# Side-chain preferences at an antibody interface with a head-tail adaptor protein

A loop-borne tryptophan is the most distinctive residue of this site on the target, a head-tail adaptor protein. Nearby strands contribute hydrophobic side chains, an aspartate and an arginine. The binder is an antibody Fv. Every structure and binding effect described here is computed, not measured.

Target: MSAQLSEYKQGLYIQANVPNWPDQATFTGTVSIIDKRGATATDTRYTPNWVRPAQSVDEARAILLKYGIDVIEGRAQQGSDVNG

Starting Fv: VH: QVQLQQSDAELVKPGASVKISCKASGYDLDDDMFHWVKQKPEQGLEWIGYILPALDLLKYNEKFKGKATLTADKSSSTAYMQLNSLTSEDSAVYFCKMEAQDYWGQGTTLTVSS VL: DIVMTQSQKFMSTSLGNRVSVTCKASQNVGNQLAWFQQKPGQSPKTLIYSASKRASGVPDRFTGSGSGTDFTLTINNVQSEDLAEYFCQQLAQVQETFGGGTKLEIK

Folding the sequences together gives this model.
Amino acid sequence: MSAQLSEYKQGLYIQANVPNWPDQATFTGTVSIIDKRGATATDTRYTPNWVRPAQSVDEARAILLKYGIDVIEGRAQQGSDVNG
Amino acid sequence: QVQLQQSDAELVKPGASVKISCKASGYDLDDDMFHWVKQKPEQGLEWIGYILPALDLLKYNEKFKGKATLTADKSSSTAYMQLNSLTSEDSAVYFCKMEAQDYWGQGTTLTVSS
Amino acid sequence: DIVMTQSQKFMSTSLGNRVSVTCKASQNVGNQLAWFQQKPGQSPKTLIYSASKRASGVPDRFTGSGSGTDFTLTINNVQSEDLAEYFCQQLAQVQETFGGGTKLEIK
């Protein structure tokens, strides 16, 4: 409902956070990238620039998962455009 | 409807410990970060830390290391915060909240009095 | 840690007026800033997330603005139910920090 956790690679996780208020028509959100591969786990929150919001929670989560993967792979960064 | 229900107010003596519960209903706790926040009238809101039950991941504000211990029971969708070695400075309202910002518990008032 | 500062502790206004509550971050937080409303005896409720996006059910008279280090919550056409304390919160770090709060009183 509020968050969805996905393991991208062993020990590397993407948490999609989509605020889901009653009667909400459009959806945006953030990711947290959680890295447990090292001796100390790290967590970094990234907020994309939503050029257009998503039309559902599920769509927003899918967009955020892709954004999180793109951040991990060096194809996106803090504030990169996403489009619902 | 998602709801966070916290345990009742506590009145305790200095030096004691207390364990505050926060039960999520309406969805599973597993994938969310479950945050705890302290509120005193003159000091506002202070972040204590989070637990992410799915990964057994904990993070504490340095100020609260040794004071607070966060745990969770995934099967009952309940998060816990234990406060140790209580003093009057620990008297406050304590909130649990979800990462998504739309779910705050009702608060648990802790009064530490000799 | 990112320190959040709300320089005004108290504000007084009349019904129908426009008020602005300010919040300053000690570091650039981009748009990762939320505003909360807390009425006496209640838990905080989110008004604004991502600096400028209203939570569902929040009246249009609440607007958030700013980015980086300087942020403003503006309440237009203040109503009696707006009697509350208003907090900012940075979300750039998972270790969250809050402003000290601004109490709004209505004459």

Numbering is sequential along each chain, not by an antibody convention. Each variant is built on, and compared with, the best design so far, called the template.

## The strand face around Leu5 and Asp43

The first variant combines heavy-chain p.Ala54Thr and light-chain p.Val94Thr. Ala54 grazes target Leu5, while Val94 rests against target Asp43 and Arg45. The predicted call is better, and this becomes the template. Thr54 now sits against Leu5, and Thr94 hydrogen-bonds to Asp43. Either could help, and their contributions cannot be separated.

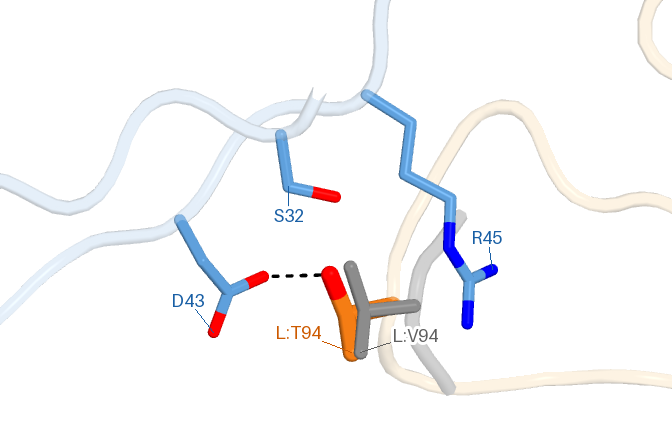
Light-chain p.Val94Thr near target Ser32, Asp43 and Arg45, with the old side chain gray, the new one orange and target residues blue. Each close-up shows one of several predicted models, with close polar atoms joined by dashes; the description keeps to bonds found in a majority of the models.

Light-chain Ala92, in CDR-L3, has no steady target contact. Incorporating p.Ala92Phe is predicted to reduce affinity. The ring only brushes target Arg45 and Gln78, and light-chain Gln32 loses its hydrogen bond to the Arg45 backbone, suggesting that the bulk disturbs its neighbours.

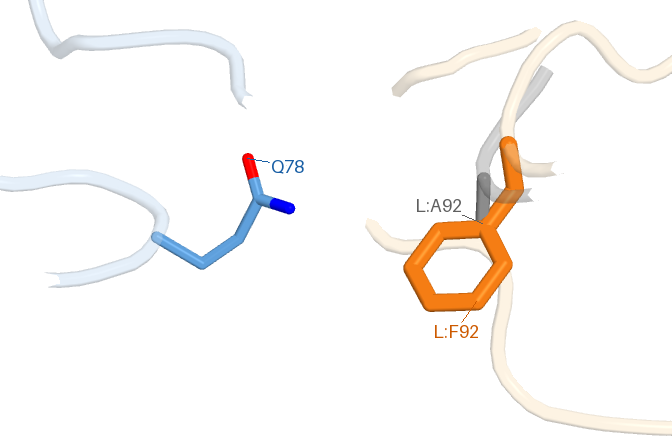
Light-chain p.Ala92Phe with target Gln78.

Heavy-chain Asp31, in CDR-H1, lies along target Ala3, Gln4 and Leu5, hydrogen-bonding to the Leu5 backbone and, through its own backbone, to target Gln15. If we introduce p.Asp31His, we expect much looser binding. No reliable complex emerges; the ring probably cannot replace a compact carboxylate against the strand.

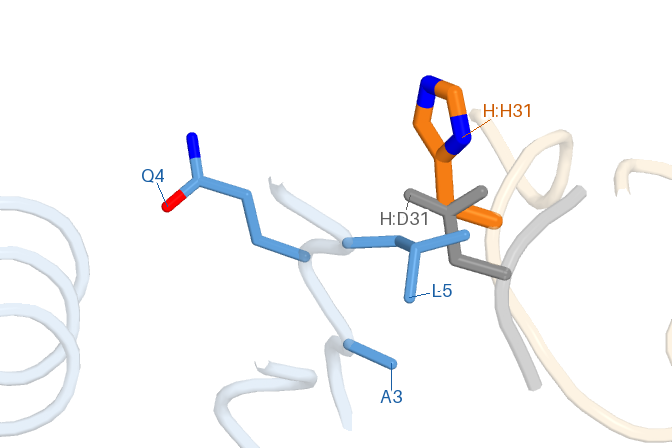
Heavy-chain p.Asp31His with target Ala3, Gln4 and Leu5.

Light-chain p.Thr94Asn replaces the threonine bonded to target Asp43. The computed call is far worse. Asn94 hydrogen-bonds to target Ser32, Asp43 and Arg45, yet heavy-chain contacts with the target's N-terminus are lost. The richer local bonding does not explain the result, though the binder may sit differently.

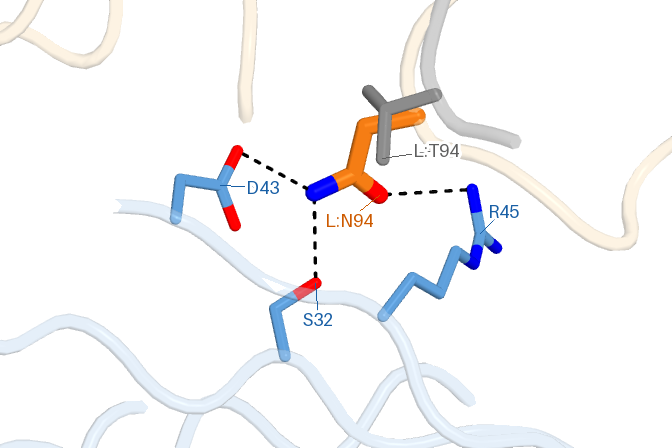
Light-chain p.Thr94Asn with target Ser32, Asp43 and Arg45, the old binder superimposed on the new pose.

Heavy-chain Tyr50, in CDR-H2, leans on target Asp43 and hydrogen-bonds to it. Incorporating p.Tyr50His is expected to cut affinity sharply. His50 keeps the bond but not the close packing, and heavy-chain Met33 leaves target Ile34. The larger ring probably fills this space better.

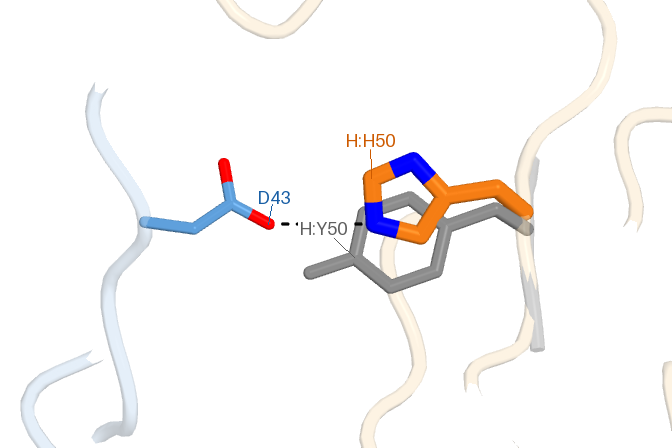
Heavy-chain p.Tyr50His with target Asp43.

Heavy-chain Leu52, in the same loop, skims target Gln15 and Ile34. With p.Leu52Phe, the model shows much looser binding. The complex cannot be placed with confidence, so light contact may not mean room for a different shape.

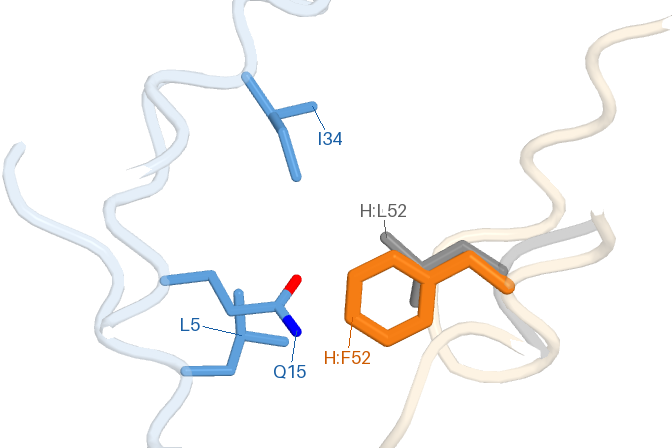
Heavy-chain p.Leu52Phe with target Leu5, Gln15 and Ile34.

Light-chain p.Thr94Asp again removes the hydroxyl facing target Asp43. The predicted call is far worse. Asp94 holds no steady contact, and the backbone bond from light-chain Leu91 to target Arg45 disappears. Repulsion from Asp43 is plausible, but neutral asparagine also fares badly, so threonine's branched shape may matter too.

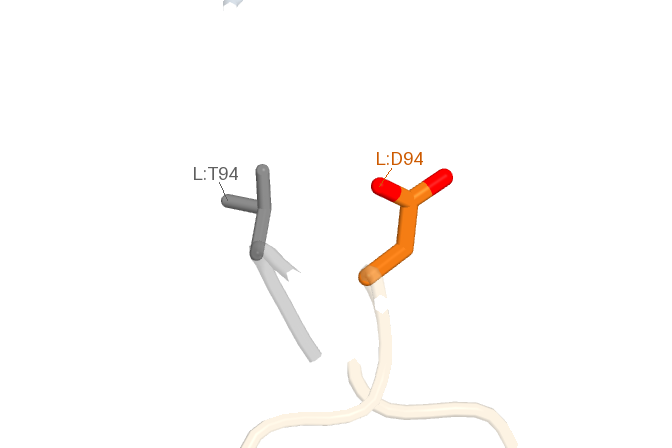
Light-chain p.Thr94Asp, the old binder superimposed on the new pose, with no target residue near enough to draw.

Heavy-chain p.Asp31Asn keeps the size of the residue bonded to the target Leu5 backbone but removes its charge. Incorporating it is predicted to reduce affinity greatly. The pose becomes uncertain, which suggests that the carboxylate itself matters.

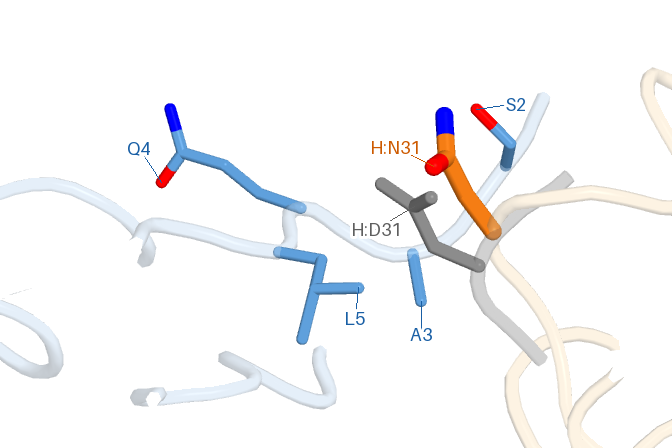
Heavy-chain p.Asp31Asn with target Ser2, Ala3, Gln4 and Leu5.

## The Ile34 patch and its surroundings

Heavy-chain Met33, in CDR-H1, rests on target Ile34. If we introduce p.Met33Trp, we expect far looser binding. No dependable arrangement is found, perhaps because a rigid indole cannot fit where flexible methionine does.

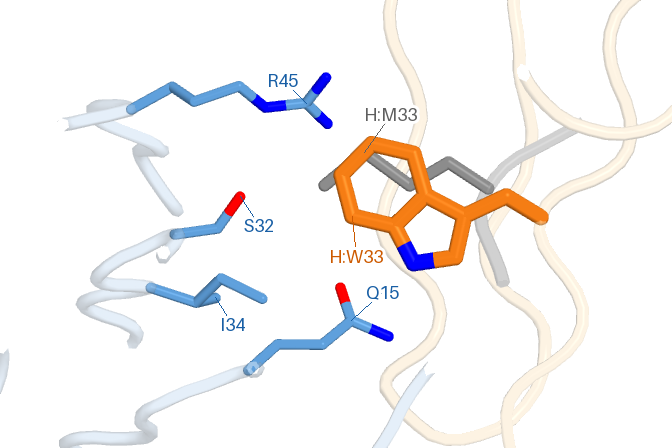
Heavy-chain p.Met33Trp with target Gln15, Ser32, Ile34 and Arg45.

Heavy-chain p.Leu55Ile alters a CDR-H2 residue nestled among target Leu5, Tyr13, Ile34 and Lys36. The computed call is far better, making this the template. Ile55 gives up packing against Lys36 but keeps a backbone hydrogen bond to it, along with the hydrophobic contacts. Heavy-chain Leu52 now meets Leu5, and heavy-chain Leu57 meets Ile34 as Met33 leaves it. Branching nearer the backbone may seat the whole loop more snugly.

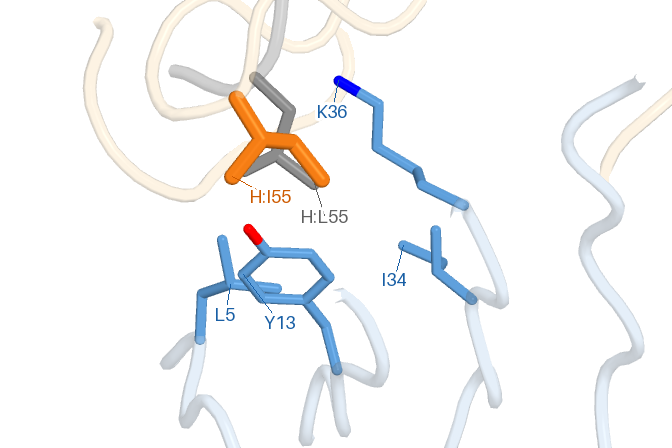
Heavy-chain p.Leu55Ile with target Leu5, Tyr13, Ile34 and Lys36.

Heavy-chain Ile55 now covers target Leu5, Tyr13 and Ile34. Incorporating p.Ile55Glu is predicted to lower affinity steeply. The model finds no trustworthy pose. Burying a charge in this patch is probably costly, even with target Lys36 nearby.

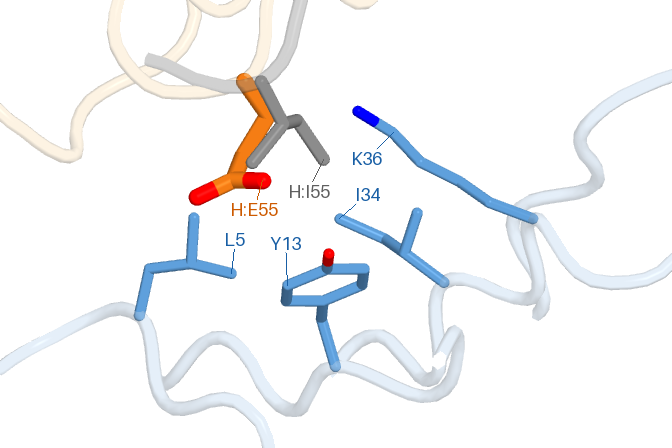
Heavy-chain p.Ile55Glu with target Leu5, Tyr13, Ile34 and Lys36.

The next variant pairs heavy-chain p.Leu52Ile and p.Asp102Glu. Leu52 touches target Leu5, whereas Asp102, in CDR-H3, has no stable partner. With both introduced, we expect much looser binding. The complex is poorly defined, and neither mutation can be blamed alone, although sensitivity to shape at 52 would agree with the phenylalanine result.

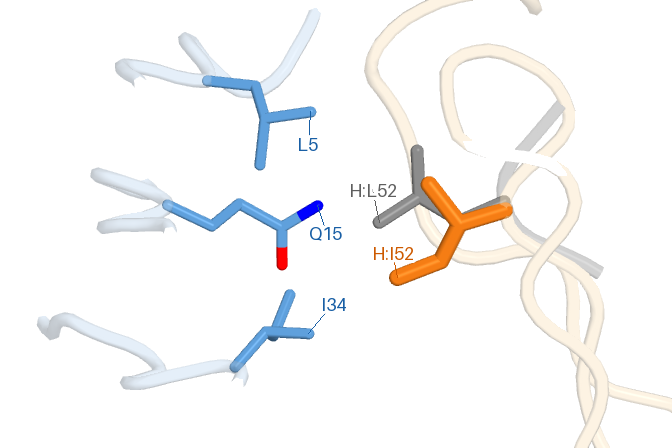
Heavy-chain p.Leu52Ile with target Leu5, Gln15 and Ile34.

## From Arg45 across the N-terminal strand to Trp21

Light-chain p.Leu91Ile changes a CDR-L3 residue whose backbone hydrogen-bonds to target Arg45. The predicted call is far worse. That bond survives, and heavy-chain Tyr50 even regains packing against target Asp43, so the contacts leave the loss unexplained.

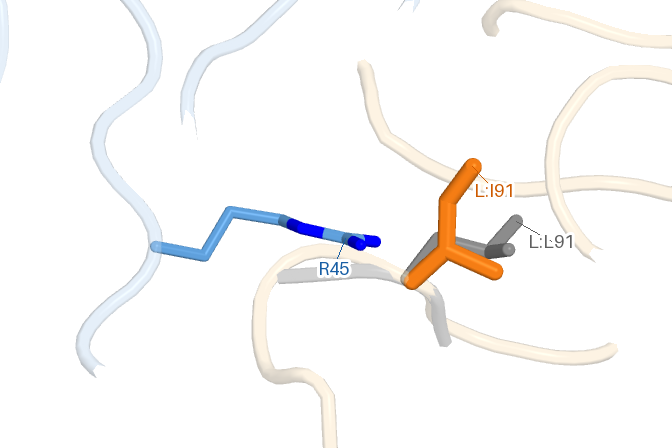
Light-chain p.Leu91Ile with target Arg45.

Heavy-chain p.Asp32Ser comes together with light-chain p.Ala55Phe. Asp32 hydrogen-bonds to the target Ala3 backbone, and Ala55 touches target Trp21. Incorporating both is expected to reduce affinity greatly. Ser32 only grazes target Ala3 and Gln15, while Phe55 stays against Trp21 and heavy-chain Gln101 loses contact with it. The missing bond or crowding at the tryptophan could be responsible.

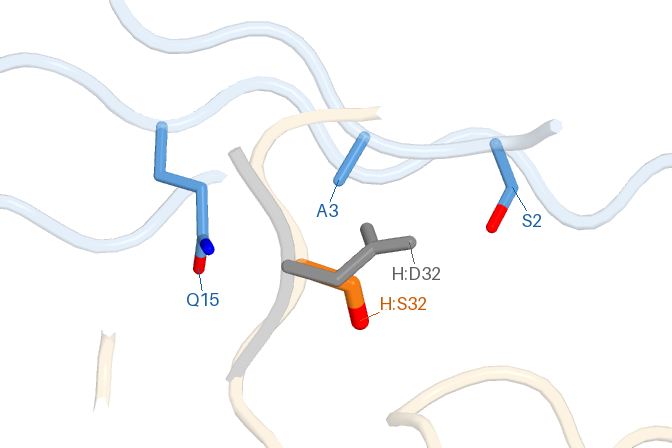
Heavy-chain p.Asp32Ser with target Ser2, Ala3 and Gln15.

Heavy-chain Asp31 still lies against target Gln4 and Leu5. If we lengthen it with p.Asp31Glu, the model shows much looser binding. Glu31 keeps the hydrogen bonds to Leu5 and target Gln15 but loses the packing. Together with histidine and asparagine, this suggests that both charge and short reach are needed.

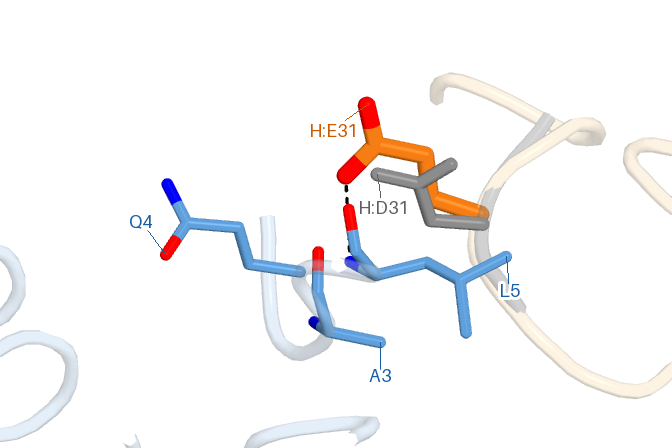
Heavy-chain p.Asp31Glu with target Ala3, Gln4 and Leu5.

Heavy-chain p.Ile55Thr puts a smaller, polar residue in place of the isoleucine covering target Leu5, Tyr13 and Ile34. The computed call is far worse. No convincing pose results. Threonine shares isoleucine's branching, so hydrophobic bulk also appears necessary.

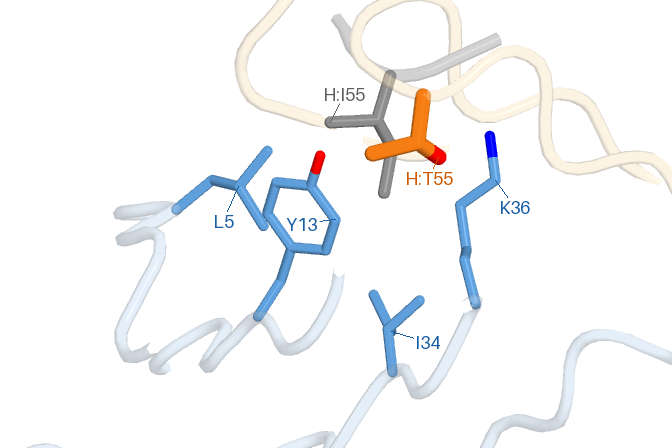
Heavy-chain p.Ile55Thr with target Leu5, Tyr13, Ile34 and Lys36.

Heavy-chain Asp102 has no steady partner in the template. Incorporating p.Asp102Arg is predicted to boost affinity, and the mutation is kept. Arg102 hydrogen-bonds to the backbone of target Asn20 and lies against target Trp21, which heavy-chain Gln101 no longer touches. Its long, cationic side chain probably suits both a backbone carbonyl and an aromatic ring.

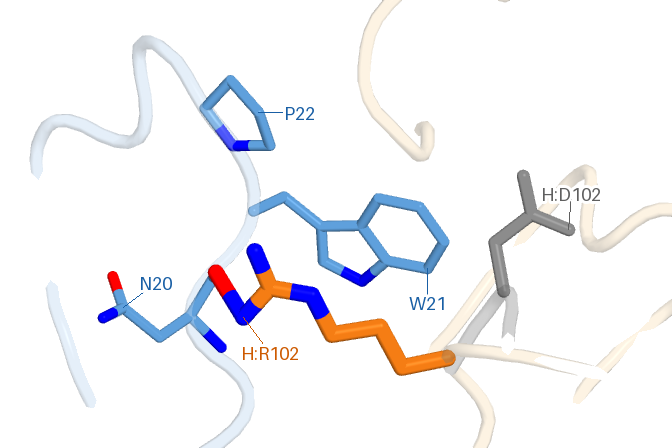
Heavy-chain p.Asp102Arg with target Asn20, Trp21 and Pro22.

## The interface as a whole

The best design carries heavy-chain p.Ala54Thr, p.Leu55Ile and p.Asp102Arg with light-chain p.Val94Thr. It is predicted to bind far better than the starting Fv, with a confidently modelled interface.

Final Fv: VH: QVQLQQSDAELVKPGASVKISCKASGYDLDDDMFHWVKQKPEQGLEWIGYILPTIDLLKYNEKFKGKATLTADKSSSTAYMQLNSLTSEDSAVYFCKMEAQRYWGQGTTLTVSS VL: DIVMTQSQKFMSTSLGNRVSVTCKASQNVGNQLAWFQQKPGQSPKTLIYSASKRASGVPDRFTGSGSGTDFTLTINNVQSEDLAEYFCQQLAQTQETFGGGTKLEIK

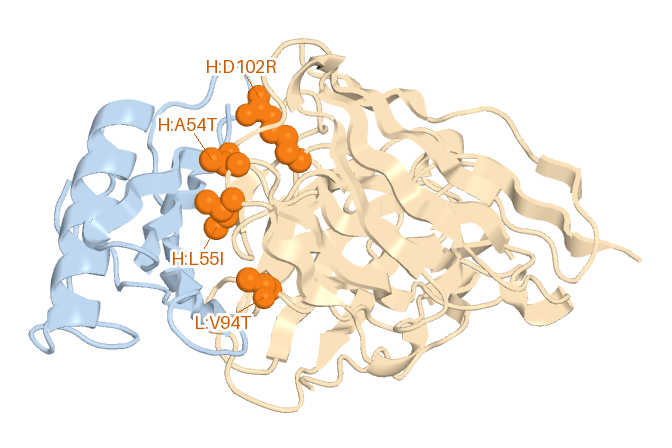
The final complex, with the target pale blue, the binder pale orange and side chains that differ from the start shown as orange spheres.

Over target Leu5, Tyr13 and Ile34, the predictions favor aliphatic cover: isoleucine at heavy-chain 55, supported by Leu52 and Leu57. Along the target's N-terminal strand they favor a short carboxylate at heavy-chain 31, with Asp32 retained beside it. Target Asp43 is best met by the hydroxyls of heavy-chain Tyr50 and light-chain Thr94, alongside a salt bridge from heavy-chain Lys59. Target Arg45 pairs with heavy-chain Glu99 and the backbone of light-chain Leu91. Target Trp21, cradled by light-chain Thr46, Tyr49, Ala55 and Ser56, favors arginine at heavy-chain 102.

The predictions disfavor polar or charged residues at heavy-chain 55, bulky rings at heavy-chain 33 and 52 or light-chain 92, and asparagine or aspartate at light-chain 94. Even conservative replacements are costly at heavy-chain 31 and light-chain 91, and preserving a hydrogen bond does not ensure that predicted affinity survives.